# Nanobody edits against a Bacillales alpha/beta hydrolase

The target is an alpha/beta hydrolase from Bacillales, possibly one domain of a larger protein.

Target sequence: MKLEILTVPSFWEIDLQQKYYQLYEGNKKLVVLFPGMNYPCNKSVLHFAGTSAMQSGFDLMALEYGYQAARTELDMNDLQRLVDDSYESVKQVIGKYDQVVFISKSLGTVIAGEVHQRLGISVKHLFLTPLKDTIHYINKWSGVVVYGTEDQMFNADWVSQMDTEIKVFEILHAKHSLETDDVKESVEILNQLVHIYMTFLNE

The binder is a nanobody, numbered sequentially along its chain rather than by an antibody scheme.

Starting sequence: QVQLQESGGGLVQAGGSLRLSCAASGSIVSSAVATWYRQAPGKQREWVATMTSFGYTNYASSVEGRFTLSRDNAKNTVYLQMNSLKPEDTAVYYCNLDRLAYEYWGQGTQVTVSS

Predicted starting complex, target first:
């Protein structure tokens, strides 16, 4: 396994340090992790998605966003800039791969959808804690959707707007973080998520 | 606190047109998901149209081809152009803006389509 740090210019005037893991030469399978607004790829939900991906034989790219690297807040009017920087990051490596998977969290589900649109290639999606914007991409490209029943950033009525063939996992008592206030319950949820990741990645 | 004001409703004959406006008091329209819902008396609220923050539009099958959703970011306003109106379109129309799950609702505007 080789770790490479890809340096990518960003709108926030600080270079991105994109972590790129290659399991072996000539691997044709890639997972890209898209962080949430305040949920970087080293947090548990995405960290274990990345670990699950590499154990399933995928190369891994773990993205960061420019405002996160600059330690500032995202202005929502700059969403297109976030898409541009993420697209440029993924584009650097994407040409090596035949099988591309995006695993995305919260805001990242919207960014992943837009990056997929610009790439114009086949991508499989796992959408974690999607937003209202994400419904469009779910209906366009399908995928697996995971959300918590206590998620205040997700309205269960949006499920009725999804195509009935889309696979949806509802996590009881989970908040937008896919955690609860109980640490033992939150660990059990992570175990449940890993089962979902492994099933999704091996289909 | 952001407030939404719908306007442009009224009484119109079948086949006519109306344009609904939803003006936001804050600069949020360019980065929000805009949705119109409607509710006829004695019926459940139904989804009409959505514009995503990136400008993609989706319509309920009952209105597709007749209604057009648009926005003016400089005016912080979302519009619903309603053409070829039918008596079945009679309802109170509600504007919803969603930005990262912060929802803003208007009070609604009445649309009445006479035969």
């Amino acid at each position: 396994m080789k770790l490479e740090i890809l340096t990518v210019p960003s709108f926030w005037e600080i270079d991105l340090q994109q972590k790129y893991y290659q399991l072996y030469e000539g691997n044709k399978k890639l997972v890209v992790l898209f962080p949430g607004m305040n949920y970087p790829c080293n947090k548990s939900v995405l960290h274990f998605a990345g670990t699950s991906a590499m154990q399933s034989g995928f190369d891994l790219m773990a993205l960061e966003y420019g405002y996160q690297a600059a330690r500032t807040e995202l202005d929502m009017n700059d969403l297109q800039r976030l898409v541009d920087d993420s697209y440029e990051s993924v584009k650097q490596v994407i040409g090596k791969y035949d099988q591309v998977v995006f695993i995305s969290k919260s805001l990242g589900t919207v960014i992943a959808g837009e990056v997929h649109q610009r790439l114009g290639i086949s991508v499989k999606h796992l959408f974690l804690t999607p937003l209202k914007d994400t419904i469009h991409y779910i209906n366009k490209w399908s995928g697996v959707v995971v959300y918590g029943t206590e998620d205040q950033m997700f309205n269960a009525d949006w499920v009725s707007q999804m195509d009935t063939e889309i696979k949806v996992f509802e996590i009881l008592h989970a908040k937008h973080s896919l955690e609860t206030d109980d640490v033992k319950e939150s660990v059990e949820i992570l175990n449940q998520l890993v089962h979902i990741y492994m099933t999704f990645l091996n289909e | 606190q952001v407030q939404l004001q719908e306007s442009g409703g009224g009484l119109v004959q079948a086949g006519g047109s109306l344009r609904l406006s939803c003006a936001a008091s804050g600069s949020i329209v360019s980065s929000a998901v805009a949705t119109w819902y409607r509710q006829a008396p004695g019926k459940q609220r139904e989804w009409v149209a959505t514009m995503t923050s990136f400008g993609y539009t989706n319509y309920a099958s009952s209105v597709e081809g007749r209604f057009t959703l648009s926005r003016d970011n400089a005016k912080n306003t979302v519009y619903l152009q309603m053409n070829s109106l039918k008596p079945e379109d009679t309802a109170v129309y509600y504007c919803n803006l969603d930005r990262l799950a912060y929802e803003y609702w208007g009070q609604g505007t009445q649309v009445t389509v006479s035969s």

The site spans helices and loops of the target. Helices supply a greasy patch (Leu79, Val83, Val110) and the largely polar group of Glu114, Lys132, Asp133, His136 and Tyr137. Loops contribute Met37, Met76, Asn77 and Met153.

All structures and outcomes here come from a prediction model, not from experiments. Each design is compared with the template, the best design so far.

## Design 1: Thr52Ile

Thr52Ile, in CDR2, gives a poorer predicted binder. Threonine rests against the target's His136, and isoleucine extends that contact to Asp133 and Tyr137. Touching more is evidently not enough: a larger, purely greasy side chain may fit badly among these polar neighbours.

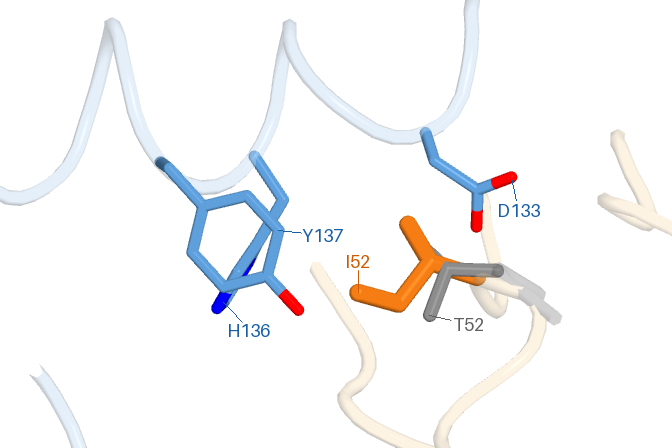
Thr52Ile beside Asp133, His136 and Tyr137, with the old side chain gray, the new one orange and target residues blue. Throughout, dashed lines are the polar contacts of just the one model drawn; only those that persist from model to model count as bonds in the text.

## Design 2: Val33Phe, Phe54Pro, Tyr56Gln, Leu100Val

With Val33Phe, Phe54Pro, Tyr56Gln and Leu100Val, the nanobody is expected to be a much weaker binder. The model cannot place it reliably. In the template, Val33 lies against the target's Lys132 and Asp133, Phe54 covers the greasy patch, Tyr56 hydrogen-bonds to Glu114, and Leu100 meets Met37 and Met76. Losing both CDR2 rings could be costly, but no edit can be singled out.

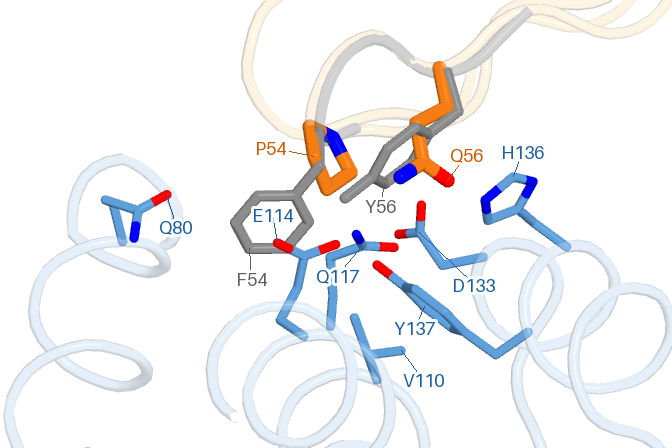
Phe54Pro and Tyr56Gln overlaid on the template's pose, near target Gln80, Val110, Glu114 and His136.

## Design 3: Ala101Gly

Ala101Gly, in CDR3, comes out ahead in the prediction and becomes the template. Alanine sits against the target's Met153, whereas glycine only grazes Gln152 and Met153. The binder's Tyr102 now contacts Met153 instead, so a more flexible loop may be settling differently.

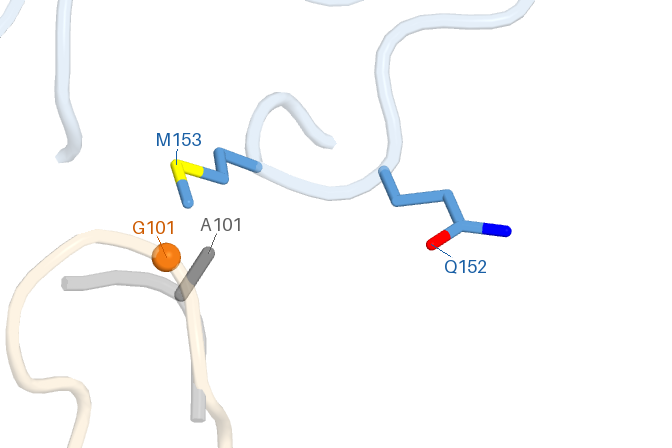
Ala101Gly next to target Gln152 and Met153.

## Design 4: Tyr56Glu

Tyr56Glu is predicted to be very harmful. Tyrosine hydrogen-bonds to the target's Glu114 and lies against His136 and Tyr137; glutamate keeps only His136. The binder's Tyr102 also leaves Met153. Removing the ring and bringing a negative charge near Glu114 probably both hurt.

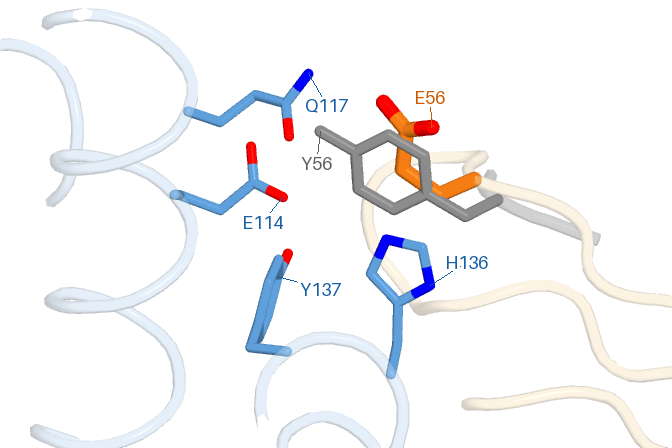
Tyr56Glu with target Glu114, Gln117, His136 and Tyr137.

## Design 5: Thr35Leu

Thr35Leu, in CDR1, falls far behind in the prediction. Threonine hydrogen-bonds to the target's Lys132, while leucine can only lean on it, and the bond from the binder's framework Tyr37 goes too. The binder's Glu103 gains a salt bridge to Lys132, which apparently cannot replace those polar partners.

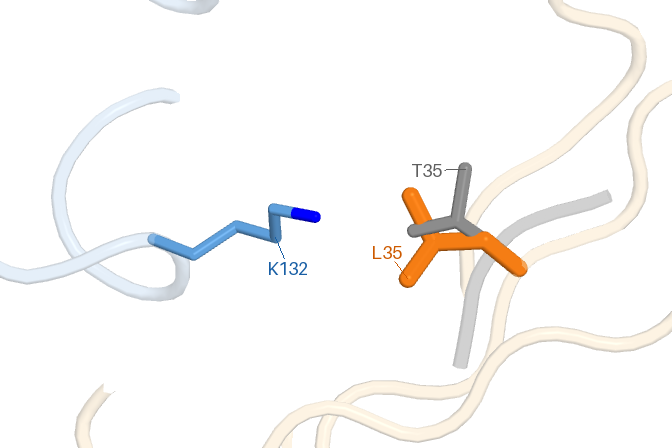
Thr35Leu beside target Lys132.

## Design 6: Thr52Leu

Thr52Leu makes a much poorer predicted binder. Where threonine sat against the target's His136, leucine leaves no dependable binding arrangement to inspect. Together with isoleucine, it suggests that this position tolerates extra hydrophobic bulk poorly.

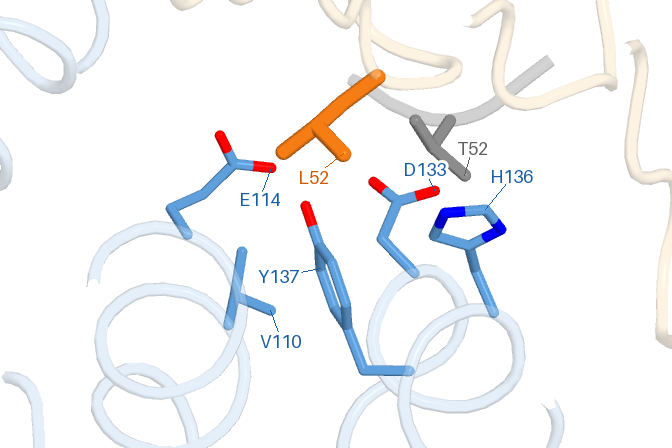
Thr52Leu among target Val110, Glu114, Asp133, His136 and Tyr137.

## Design 7: Val33Asp

The Val33Asp design is expected to be a far weaker binder, and its placement is uncertain. Valine, in CDR1, nestles against the target's Lys132 and Asp133. Aspartate could in principle pair with the lysine, but repulsion from Asp133 and the cost of burying a charge may dominate.

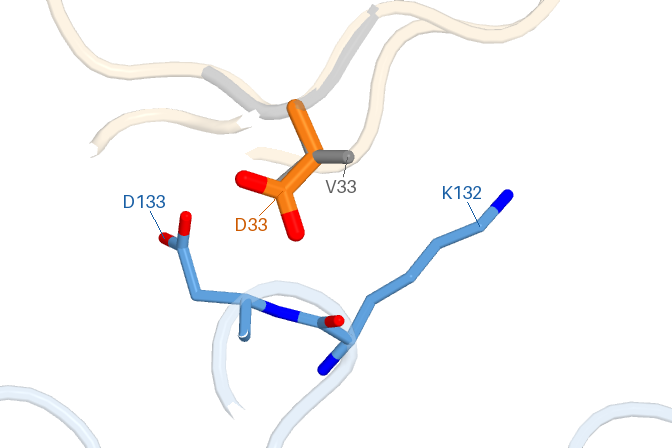
Val33Asp overlaid on the template's pose, by target Lys132 and Asp133.

## Design 8: Tyr56Phe

Tyr56Phe comes out behind in the prediction. Without the hydroxyl, the ring still touches the target's His136 but loses Glu114 and Tyr137, and the binder's Tyr102 again leaves Met153. The hydrogen bond to Glu114 probably holds the ring in place. The setback is smaller than with glutamate, perhaps because phenylalanine keeps the ring and adds no charge.

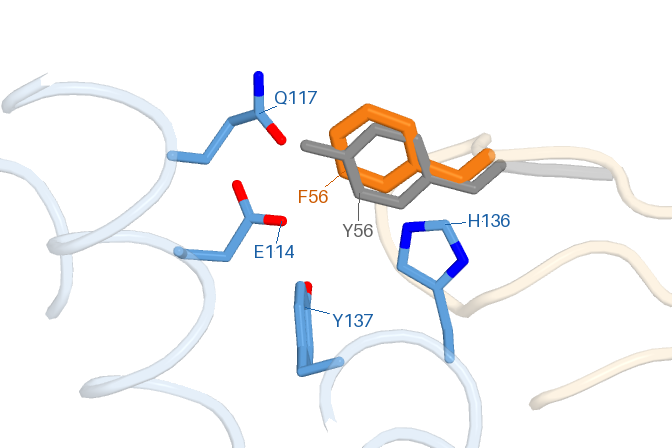
Tyr56Phe with target Glu114, Gln117, His136 and Tyr137.

## Design 9: Thr52Leu, Tyr56Phe, Leu100Pro, Gly101Asp

Combining Thr52Leu, Tyr56Phe, Leu100Pro and Gly101Asp is predicted to be very harmful. No trustworthy complex emerges. Thr52Leu did the same alone, and Tyr56Phe was also unfavorable, so this says little about replacing Leu100 at the target's Met37 and Met76, or Gly101 near Met153.

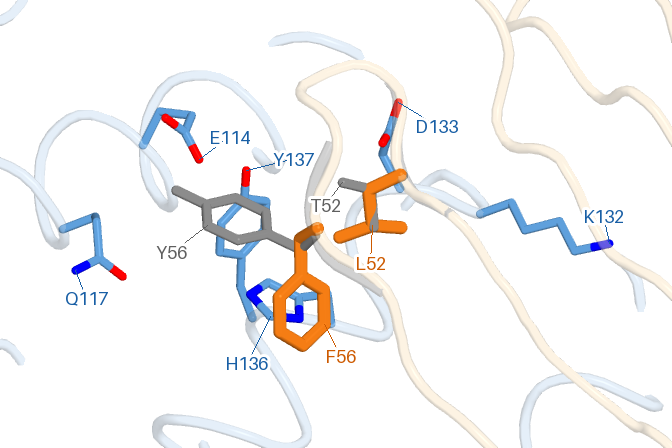
Tyr56Phe and Thr52Leu overlaid on the template's pose, near target Glu114, Asp133, His136 and Tyr137.

## Design 10: Asn96Tyr

Asn96Tyr, in CDR3, yields a far poorer predicted binder. Asparagine hydrogen-bonds to the target's Lys132; tyrosine merely brushes Lys132 and Trp158. The binder's Thr35 and Tyr37 lose their bonds to the lysine as well, and Tyr102 leaves Met153. The large ring seems to disrupt the whole polar cradle around Lys132.

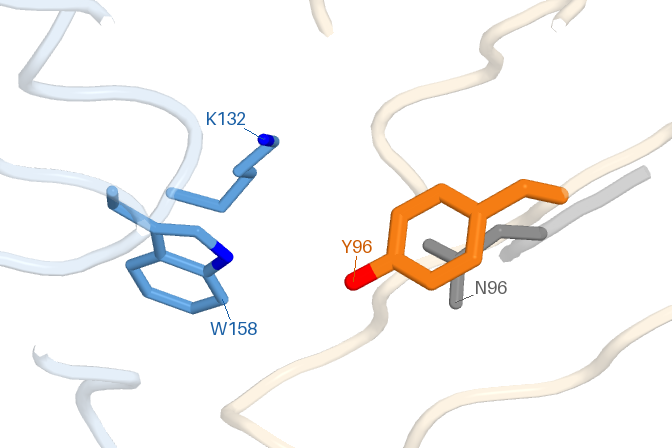
Asn96Tyr near target Lys132 and Trp158.

## Design 11: Asp98Asn

Asp98Asn, also in CDR3, is expected to give a stronger binder and is carried forward. Both side chains lie against the target's Lys132, but the binder's Glu103 now forms a salt bridge with it, while Tyr102 gives up Met153. Removing aspartate's charge may let Glu103 approach. Unlike in Thr35Leu, the bridge arrives with the lysine's hydrogen bonds intact.

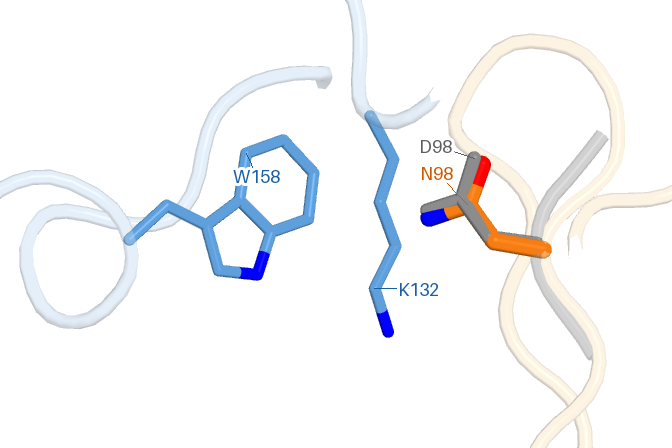
Asp98Asn near target Lys132 and Trp158.

## Design 12: Arg99Gln

Arg99Gln is predicted to be harmless but no help, so the template stays. Arginine and glutamine both rest on the target's Met76, suggesting that this CDR3 contact does not need a positive charge.

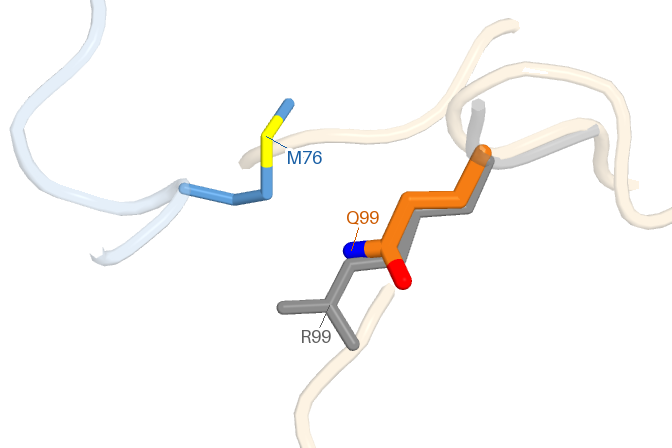
Arg99Gln against target Met76.

## Design 13: Ser31Thr, Ser53Thr, Asn58Thr, Arg99Gln

Together, Ser31Thr, Ser53Thr, Asn58Thr and Arg99Gln make a better predicted binder, and all four enter the template. In CDR1, Thr31 keeps serine's contact with the target's Met76 and adds Asn77. In CDR2, Thr53 preserves the backbone and side-chain hydrogen bonds to Asp133, while Thr58 drops the bond that Asn58 made to His136 in the template. Gln99 stays on Met76.

Threonine's extra methyl may improve the fit at 31 or 53. Arg99Gln was neutral alone, but the other edits cannot be separated.

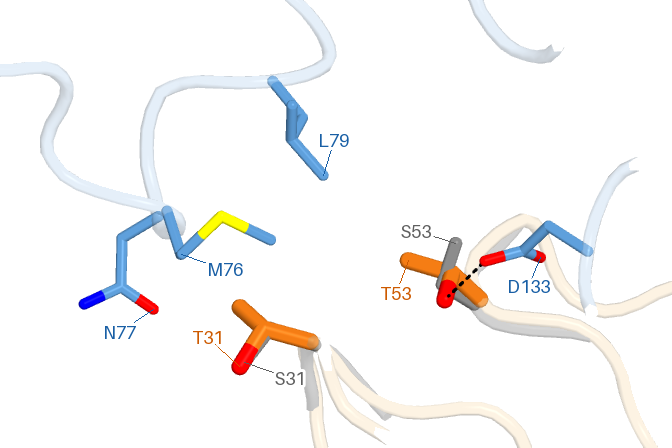
Ser53Thr and Ser31Thr with target Met76, Asn77, Leu79 and Asp133.

## Design 14: Thr53Ser, Tyr56Trp, Asn98Phe, Gly101Arg

The set Thr53Ser, Tyr56Trp, Asn98Phe and Gly101Arg lands far behind in the prediction. The model finds no convincing way to seat it. Larger side chains replace residues facing the target's Glu114, Lys132 and Met153, so crowding is plausible, though the cause is unresolved.

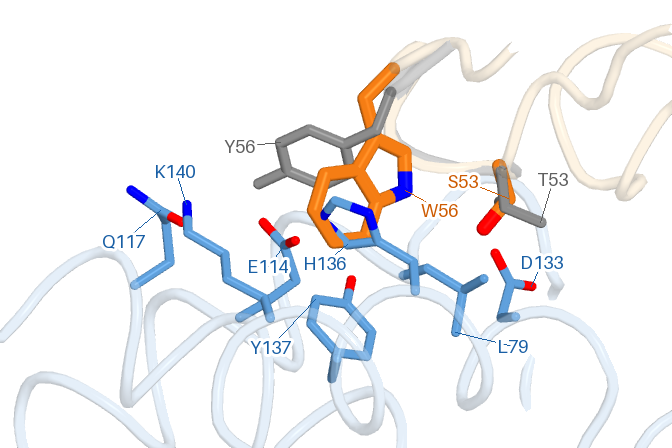
Tyr56Trp and Thr53Ser overlaid on the template's pose, near target Leu79, Glu114, Asp133 and His136.

## Design 15: Thr53Ser, Tyr56Arg, Asn98Asp, Gln99Arg

With Thr53Ser, Tyr56Arg, Asn98Asp and Gln99Arg, a weaker binder is expected. Arg56 forms a salt bridge with the target's Glu114 and touches Gln117 and His136, but no longer reaches Tyr137. Ser53 still bonds to Asp133, Asp98 stays on Lys132, and Arg99 scarcely meets Met76. The binder's Trp47 picks up the target's Gln161.

The new contacts do not rescue the combination. Reversing the helpful Asp98Asn may contribute, so Arg56 cannot be judged on its own.

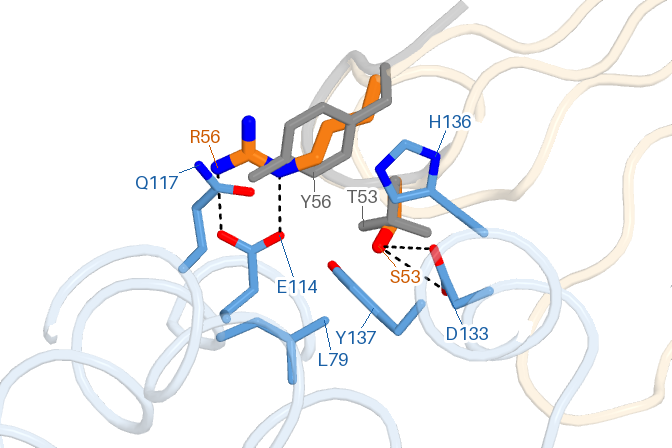
Tyr56Arg and Thr53Ser with target Glu114, Gln117, Asp133, His136 and Tyr137.

## Design 16: Thr31Phe

Thr31Phe is predicted to be harmful. Phenylalanine keeps the target's Met76 but loses Asn77. Elsewhere in the binder, Gln99 leaves Met76 and Tyr37 loses its hydrogen bond to Lys132, hinting that the bulky ring shifts the nanobody.

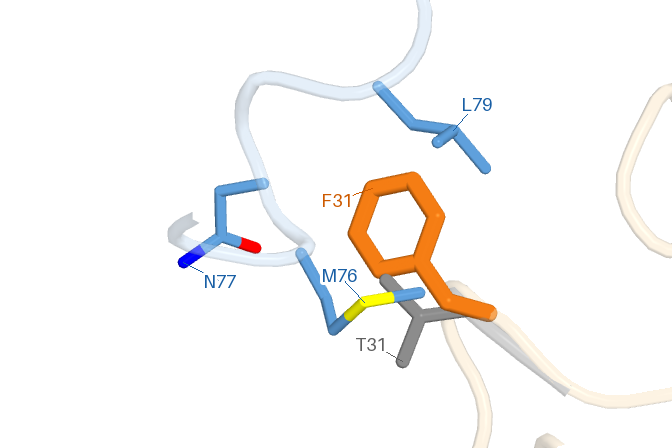
Thr31Phe near target Met76, Asn77 and Leu79.

## The final design

Design 13 is the best overall, carrying Ser31Thr, Ser53Thr, Asn58Thr, Asp98Asn, Arg99Gln and Ala101Gly. It is expected to be a much stronger binder than the starting nanobody, and its interface is modelled with confidence.

Final sequence: QVQLQESGGGLVQAGGSLRLSCAASGSIVSTAVATWYRQAPGKQREWVATMTTFGYTTYASSVEGRFTLSRDNAKNTVYLQMNSLKPEDTAVYYCNLNQLGYEYWGQGTQVTVSS

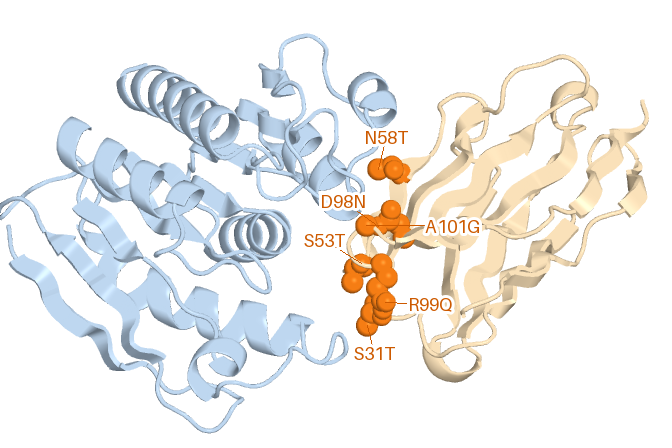
The final complex, with the target pale blue, the binder pale orange and side chains that differ from the start as orange spheres.

## What this target wants

The predictions favor a polar cradle for the target's Lys132: hydrogen bonds from the binder's Thr35, Tyr37 and Asn96, neutral Asn98 alongside, and a salt bridge from Glu103. Beside the target's Asp133, they favor uncharged Val33 and a small hydroxyl-bearing residue at binder position 53.

In CDR2, the predictions favor compact Thr52 against the target's His136, and Tyr56, whose ring and hydroxyl together engage His136, Tyr137 and Glu114. Phe54 covers the greasy patch and Leu100 meets Met37 and Met76, though neither was changed alone.

Around the target's Met76 and Asn77, the binder's Ser30 and Thr31 provide small polar side chains, and position 99 accepts arginine or glutamine. Glycine is preferred to alanine at 101.

The edits to avoid, by these predictions, are larger greasy or aromatic side chains at binder positions 31, 35, 52 and 96, negative charges at 33 and 56, and removal of Tyr56's hydroxyl.